User: How can a minibinder grip a surface where hydrophobic side chains lie among charged ones? The target is a tRNA-binding domain-containing protein, possibly just one domain of it.

Target sequence: MNRLKERTDYETFQKLDIRIGRIISVDSFPEARKPAYKLKIYFGDDIGILNSSAQITNYKPEDLLGRLVVAVVNFPPKRVANFISQVLVLGSITKDGVKLLSVDEGAVPGDYVA

Starting binder: SNLTKEEMTKLIRKILYKIVKILEEAGGLLSDEEIANLVEQIKTRYPKNPNKEEVGAKLIELLKKLKKGEITAKQAREEVVKILQ

Backbone model:
Amino acid sequence: MNRLKERTDYETFQKLDIRIGRIISVDSFPEARKPAYKLKIYFGDDIGILNSSAQITNYKPEDLLGRLVVAVVNFPPKRVANFISQVLVLGSITKDGVKLLSVDEGAVPGDYVA
Amino acid sequence: SNLTKEEMTKLIRKILYKIVKILEEAGGLLSDEEIANLVEQIKTRYPKNPNKEEVGAKLIELLKKLKKGEITAKQAREEVVKILQ
């Protein structure tokens, strides 16, 4: 059951640093308990390249490479098996796996998301 | 695979154009080893091409030139077409 979460406020939302990034590397992650890829994602020159563990093996690696994604970049790093995941790539949670958010043409790595 | 040779070439060119974009945006942050790894992933699209090692070597040298700023992204895309002929 997907009930409405507790009410929150705009100040709390603004604490999230949400950015557009470009996937620049997609590697297998056999050590993960659930099927996942290890990603490197470029978020512009100020942030640079950050790592993500993402459960998006419903995509082929060639369809992910070079793709723009929406990610939260300011969570504390999280250890996943032998890997440090730094960002959360956002998507729709579906019965067929995670479906990634997309952005229109013209967005670039490092763009803020509000 | 069910792709024709022409369709496979178009797919590989599309992937290479993505890599050119990545290097244009972030080339200073990628190592030569990371470039070689990207080319290895492309070579998996040539399962029975006897020239895949030669094509791969040419692509690595091209992408290193782009990383170093010795050629433009436009020039790199033009060379990709020639290498894949």

Expert: It has to cover nonpolar groups without stranding nearby charges away from water. Here the target presents I24 and Y42 on strands and L65 on a loop, alongside the charged R22, D27 and E62. All structures and binding effects discussed here are predictions, not experimental findings.

User: Each round alters the parent sequence, meaning the best binder so far. What happens with I to D at position 22 and E to D at position 25?

Expert: Both sit in the binder's first helix. I22 rests against target I24, L65 and G66, while E25 contacts target Y42 and P109 and forms a salt bridge with R22. The pair is expected to hurt greatly. No reliable binding pose emerges, perhaps because one aspartate brings charge onto a hydrophobic patch and the other shortens the reach toward R22.

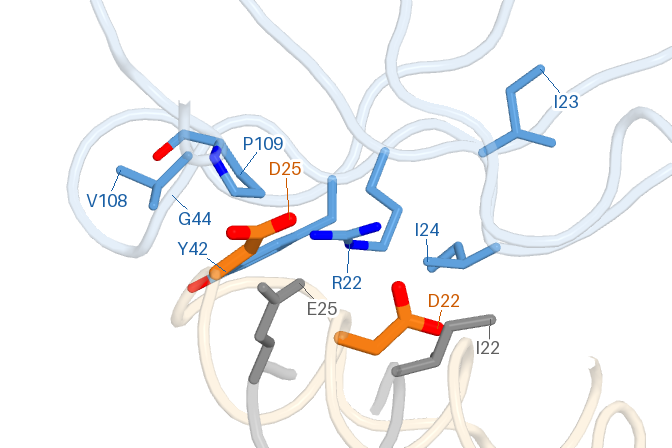
I to D at position 22 and E to D at position 25, overlaid on the parent pose, with old side chains gray, new ones orange and target residues, including R22, I24 and Y42, blue. Each close-up shows one of several predicted models, with close polar atoms joined by dashes; only those that persist from model to model count as bonds in the text.

User: And A to F at position 26?

Expert: Binder A26, in the first helix, lies against target Y42. This substitution is expected to hurt. The binder cannot be placed with confidence, which suggests too little room for a ring.

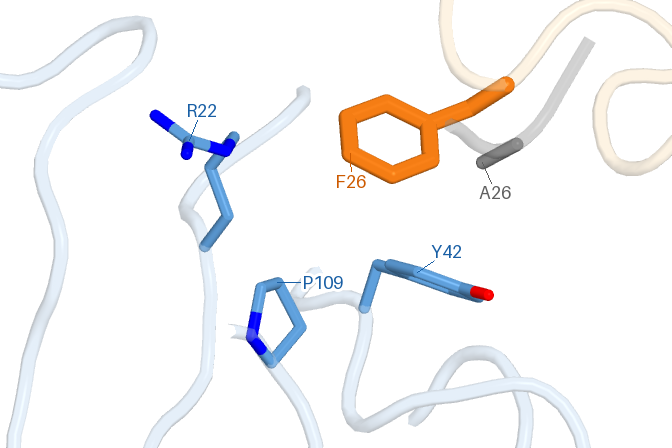
A to F at position 26, beside target R22, Y42 and P109.

User: What about K to L at position 21 with L to V at position 30?

Expert: First-helix K21 touches target R22, putting two positive charges together, and binder loop residue L30 meets target I24. The pair is expected to help greatly and enters the parent sequence. L21 keeps the R22 contact, V30 only grazes I24, and new hydrogen bonds link binder E34 to target S25 and binder N37 and Q41 to target D27. Relief of repulsion is a plausible reason, though neither substitution is tested alone.

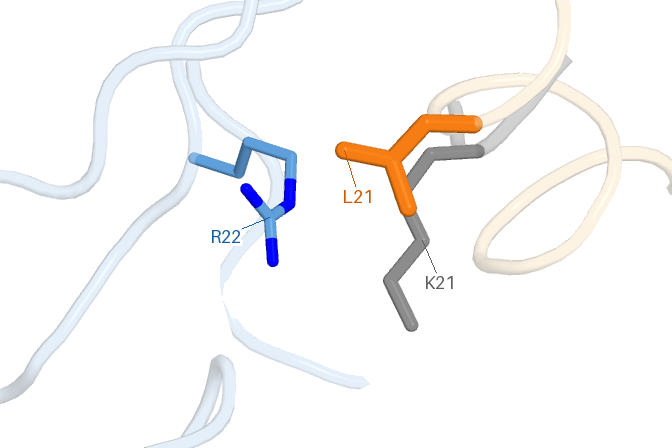
K to L at position 21, beside target R22.

User: How do L to V at position 11 and R to E at position 45 fare?

Expert: L11 in the first helix brushes target E62, with which second-helix R45 forms a salt bridge. Together the changes are expected to hurt badly. V11 has no lasting contact, and E45 probably repels E62. Binder E25 also stops resting on target Y42, and binder N37 loses its bond to D27.

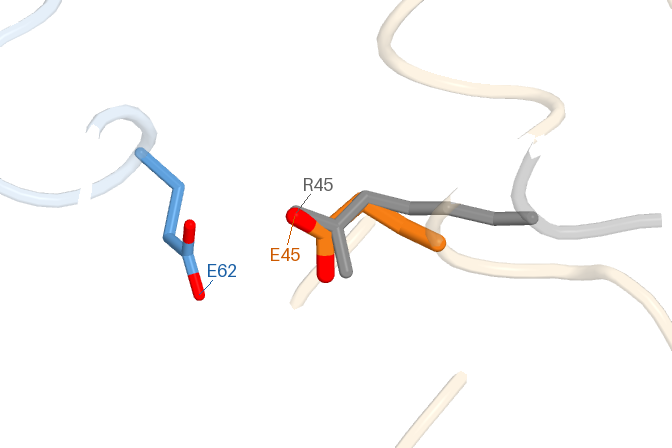
R to E at position 45, beside target E62.

User: What does L to I at position 38 do?

Expert: L38 reaches from the second helix to target L65. The swap is expected to hurt severely. I38 makes no steady contact, and hydrogen bonds from binder N37 to target D27 and binder Q41 to the target V26 backbone disappear. Branching nearer the backbone may spoil the fit.

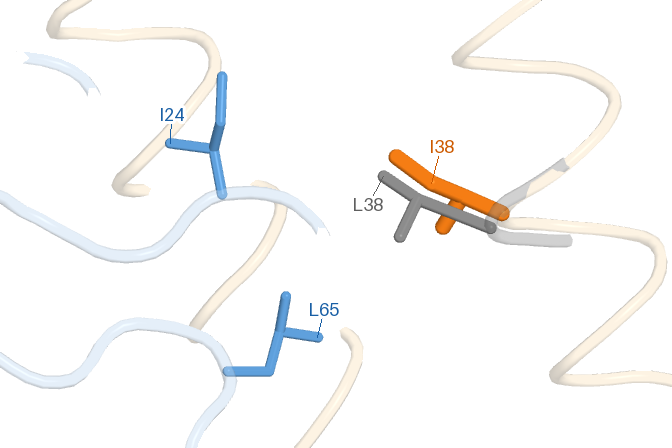
L to I at position 38, with target I24 and L65.

User: And E to K at position 25 with R to K at position 45?

Expert: Binder E25 and R45 form salt bridges with target R22 and E62, respectively. This round is expected to hurt greatly, and it yields no dependable pose. K25 would face the positive R22, a likely problem, but the effect of K45 cannot be separated out.

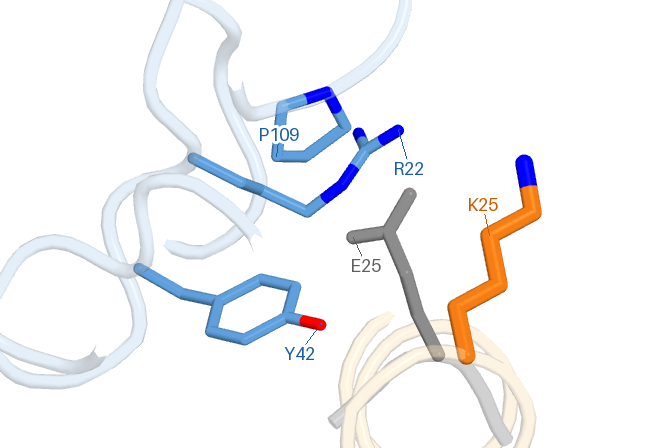
E to K at position 25, overlaid on the parent pose near target R22, Y42 and P109.

User: What about I to E at position 15 and N to F at position 49?

Expert: First-helix I15 leans on target E62, while N49, in a binder loop, has no stable target contact. The combination is expected to help, so both join the parent sequence. E15 only skims target E62 and L65, and F49 finds no steady partner. The contacts do not explain the gain.

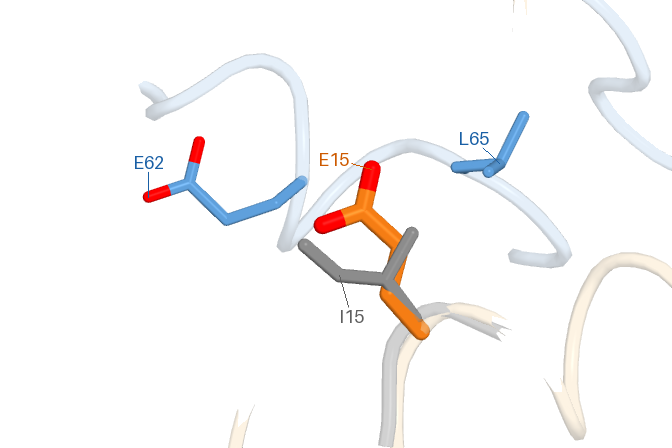
I to E at position 15, near target E62 and L65.

User: How about E to L at position 34?

Expert: E34, in the second helix, makes only glancing contact with target K40 in this parent sequence. Leucine is expected to help and is carried forward. It settles against target I24, although binder L29 loses contact with target I49. Better coverage of the hydrophobic patch is the likely benefit.

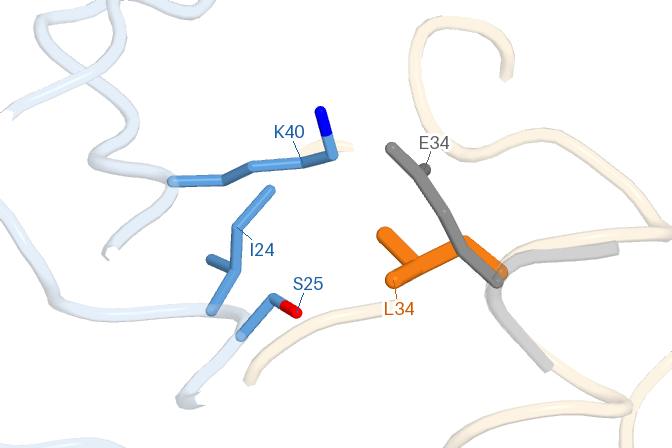
E to L at position 34, with target I24, S25 and K40.

User: And E to A at position 25?

Expert: Binder E25 pairs with target R22, lies against Y42 and P109, and hydrogen-bonds to Y42 through its own backbone. Replacing it is expected to hurt badly. No convincing pose remains, presumably because alanine supplies neither the charge nor the contact surface.

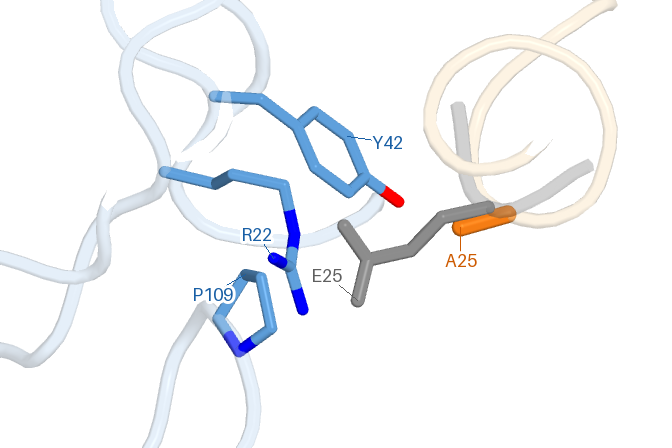
E to A at position 25, beside target R22, Y42 and P109.

User: What follows from K to R at position 18 with L to M at position 34?

Expert: First-helix K18 donates a hydrogen bond to the target E62 backbone, and binder L34 covers target I24. These substitutions are expected to hurt. Yet R18 bonds to the backbone of target E62, D63 and L65, M34 touches target I24 and K40, and binder I19 and L29 pick up target L65 and I49, respectively. Binder E25 loses its backbone bond to Y42, which may matter, but the contacts offer no clear explanation.

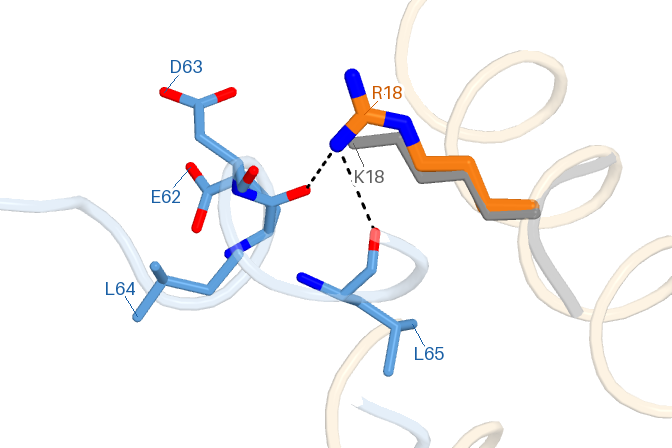
K to R at position 18, near target E62, D63 and L65.

User: And K to E at position 10 with V to I at position 30?

Expert: Neither first-helix K10 nor loop residue V30 steadily touches the target now. The pair is expected to make little difference, and the parent sequence stays. E10 remains out of contact, and I30 brushes target I24 and I49, perhaps too lightly to matter.

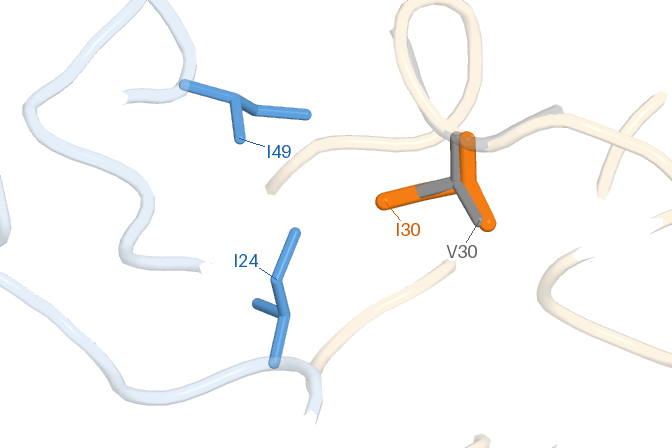
V to I at position 30, near target I24 and I49.

User: What about A to E at position 26 and Q to K at position 41?

Expert: Binder A26 sits against target Y42, while second-helix Q41 hydrogen-bonds to target D27 and the V26 backbone. Changing both is expected to hurt greatly. The pose becomes uncertain. Glutamate may crowd position 26, as phenylalanine might, and lysine cannot reproduce an amide's hydrogen bonding, so either could be responsible.

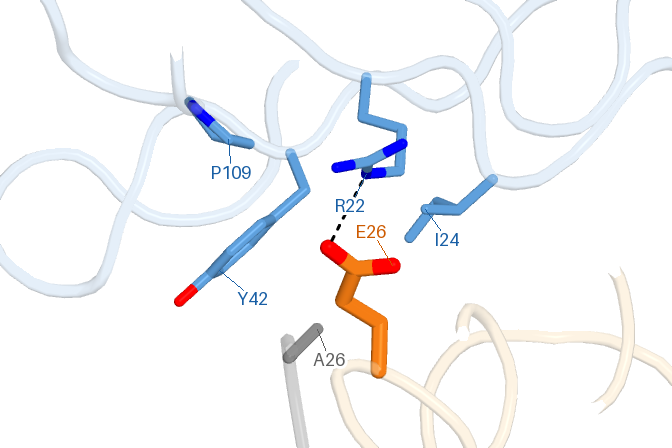
A to E at position 26, with target R22, I24, Y42 and P109.

User: How do K to Y at position 18 and R to T at position 45 fare?

Expert: Both original residues hold target E62, K18 by its backbone and R45 by its side chain. This round is expected to hurt severely. The binder has no trustworthy placement, plausibly because both holds are removed at once.

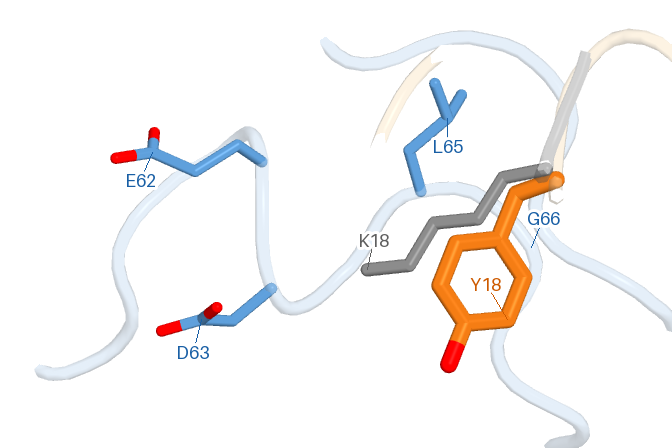
K to Y at position 18, overlaid on the parent pose near target E62, D63 and L65.

User: What does L to I at position 38 do in the current parent sequence?

Expert: Binder L38 still rests on target L65, and isoleucine is again expected to hurt badly. It only grazes target I24 and L65. Added contacts from binder E15 to target E62 and binder L29 to target I49 apparently cannot make up for leucine's fit.

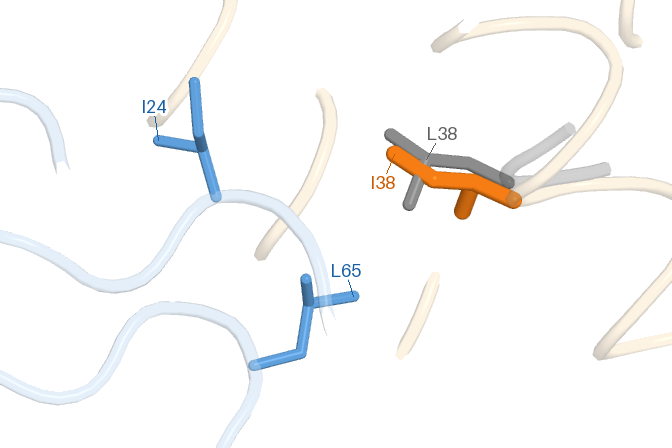
L to I at position 38, beside target I24 and L65.

User: And I to E at position 22?

Expert: Binder I22 nestles against target I24 and L65. Glutamate here is expected to hurt greatly. No reliable pose is found, consistent with the cost of burying a carboxylate against nonpolar side chains.

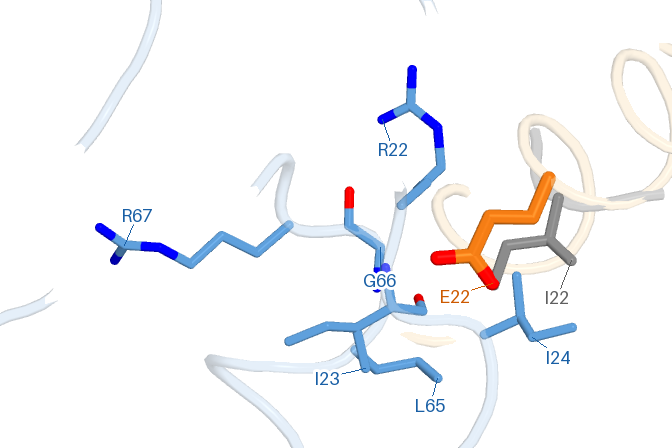
I to E at position 22, overlaid on the parent pose near target R22, I24 and L65.

User: What about K to L at position 18?

Expert: Binder K18 bonds to the backbone of target E62. Its replacement is expected to hurt severely, with the pose left unresolved. A likely reason is that leucine's side chain cannot donate a hydrogen bond.

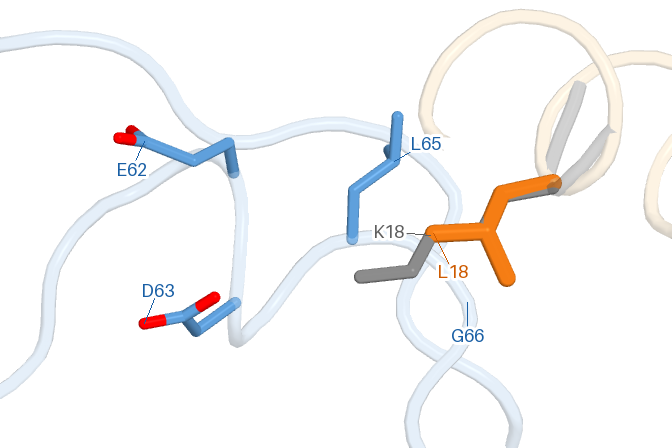
K to L at position 18, overlaid on the parent pose near target E62, D63 and L65.

User: And I to L at position 22?

Expert: Binder I22 spans target I24 and L65. Its isomer is expected to hurt greatly. L22 keeps both contacts and adds target R22, while binder L21 loses its own contact with R22. Shape therefore seems to matter as well as hydrophobicity.

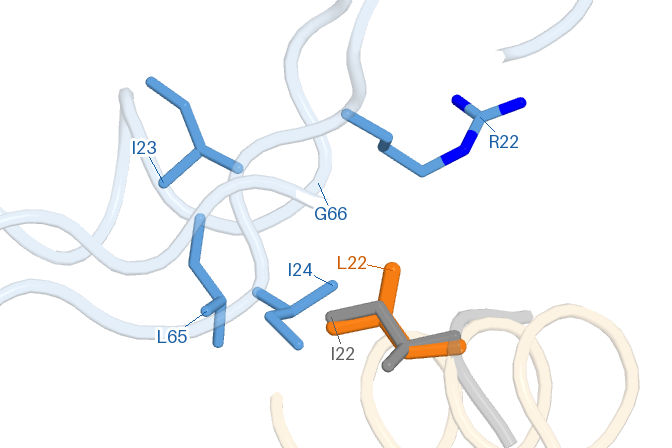
I to L at position 22, with target R22, I24 and L65.

User: Which design comes out best overall?

Expert: The best carries L21, V30, E15, F49 and L34, which together are expected to help greatly relative to the start. Its interface is predicted with confidence.

Final binder: SNLTKEEMTKLIRKELYKIVLILEEAGGLVSDELIANLVEQIKTRYPKFPNKEEVGAKLIELLKKLKKGEITAKQAREEVVKILQ

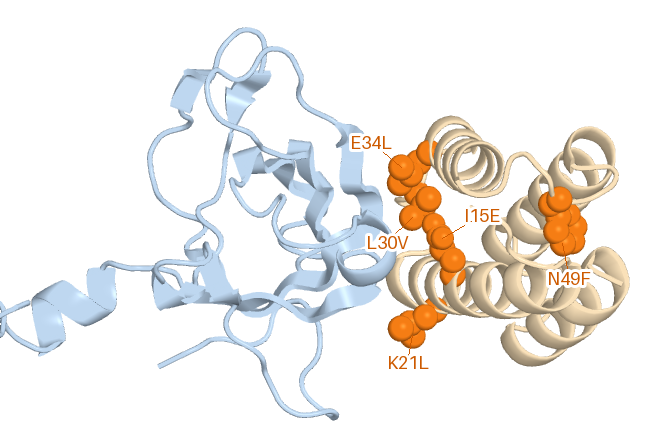
The final complex, with the target pale blue, the binder pale orange and side chains that differ from the start as orange spheres.

User: So what does this target want from a binder?

Expert: The predictions favor a closely fitted hydrophobic center, with binder I22, L34 and L38 covering target I24 and L65. Beside it, a small A26 and the loop's L29 meet target Y42, and an uncharged L21 lies along target R22.

Around that center they favor matched polar partners: binder E25 for target R22, binder K18 and R45 for the backbone and side chain of target E62, and the binder amides N37 and Q41 for target D27. Single substitutions support E25 and K18, whereas the case for L21, Q41 and R45 rests on paired changes.

They disfavor an acid at position 22, bulk at 26, loss of the glutamate at 25 or the lysine at 18, and probably like charges facing target R22 or E62. Even exchanging leucine and isoleucine at 22 or 38 is expected to hurt, so those positions call for a particular branching as well as a nonpolar side chain.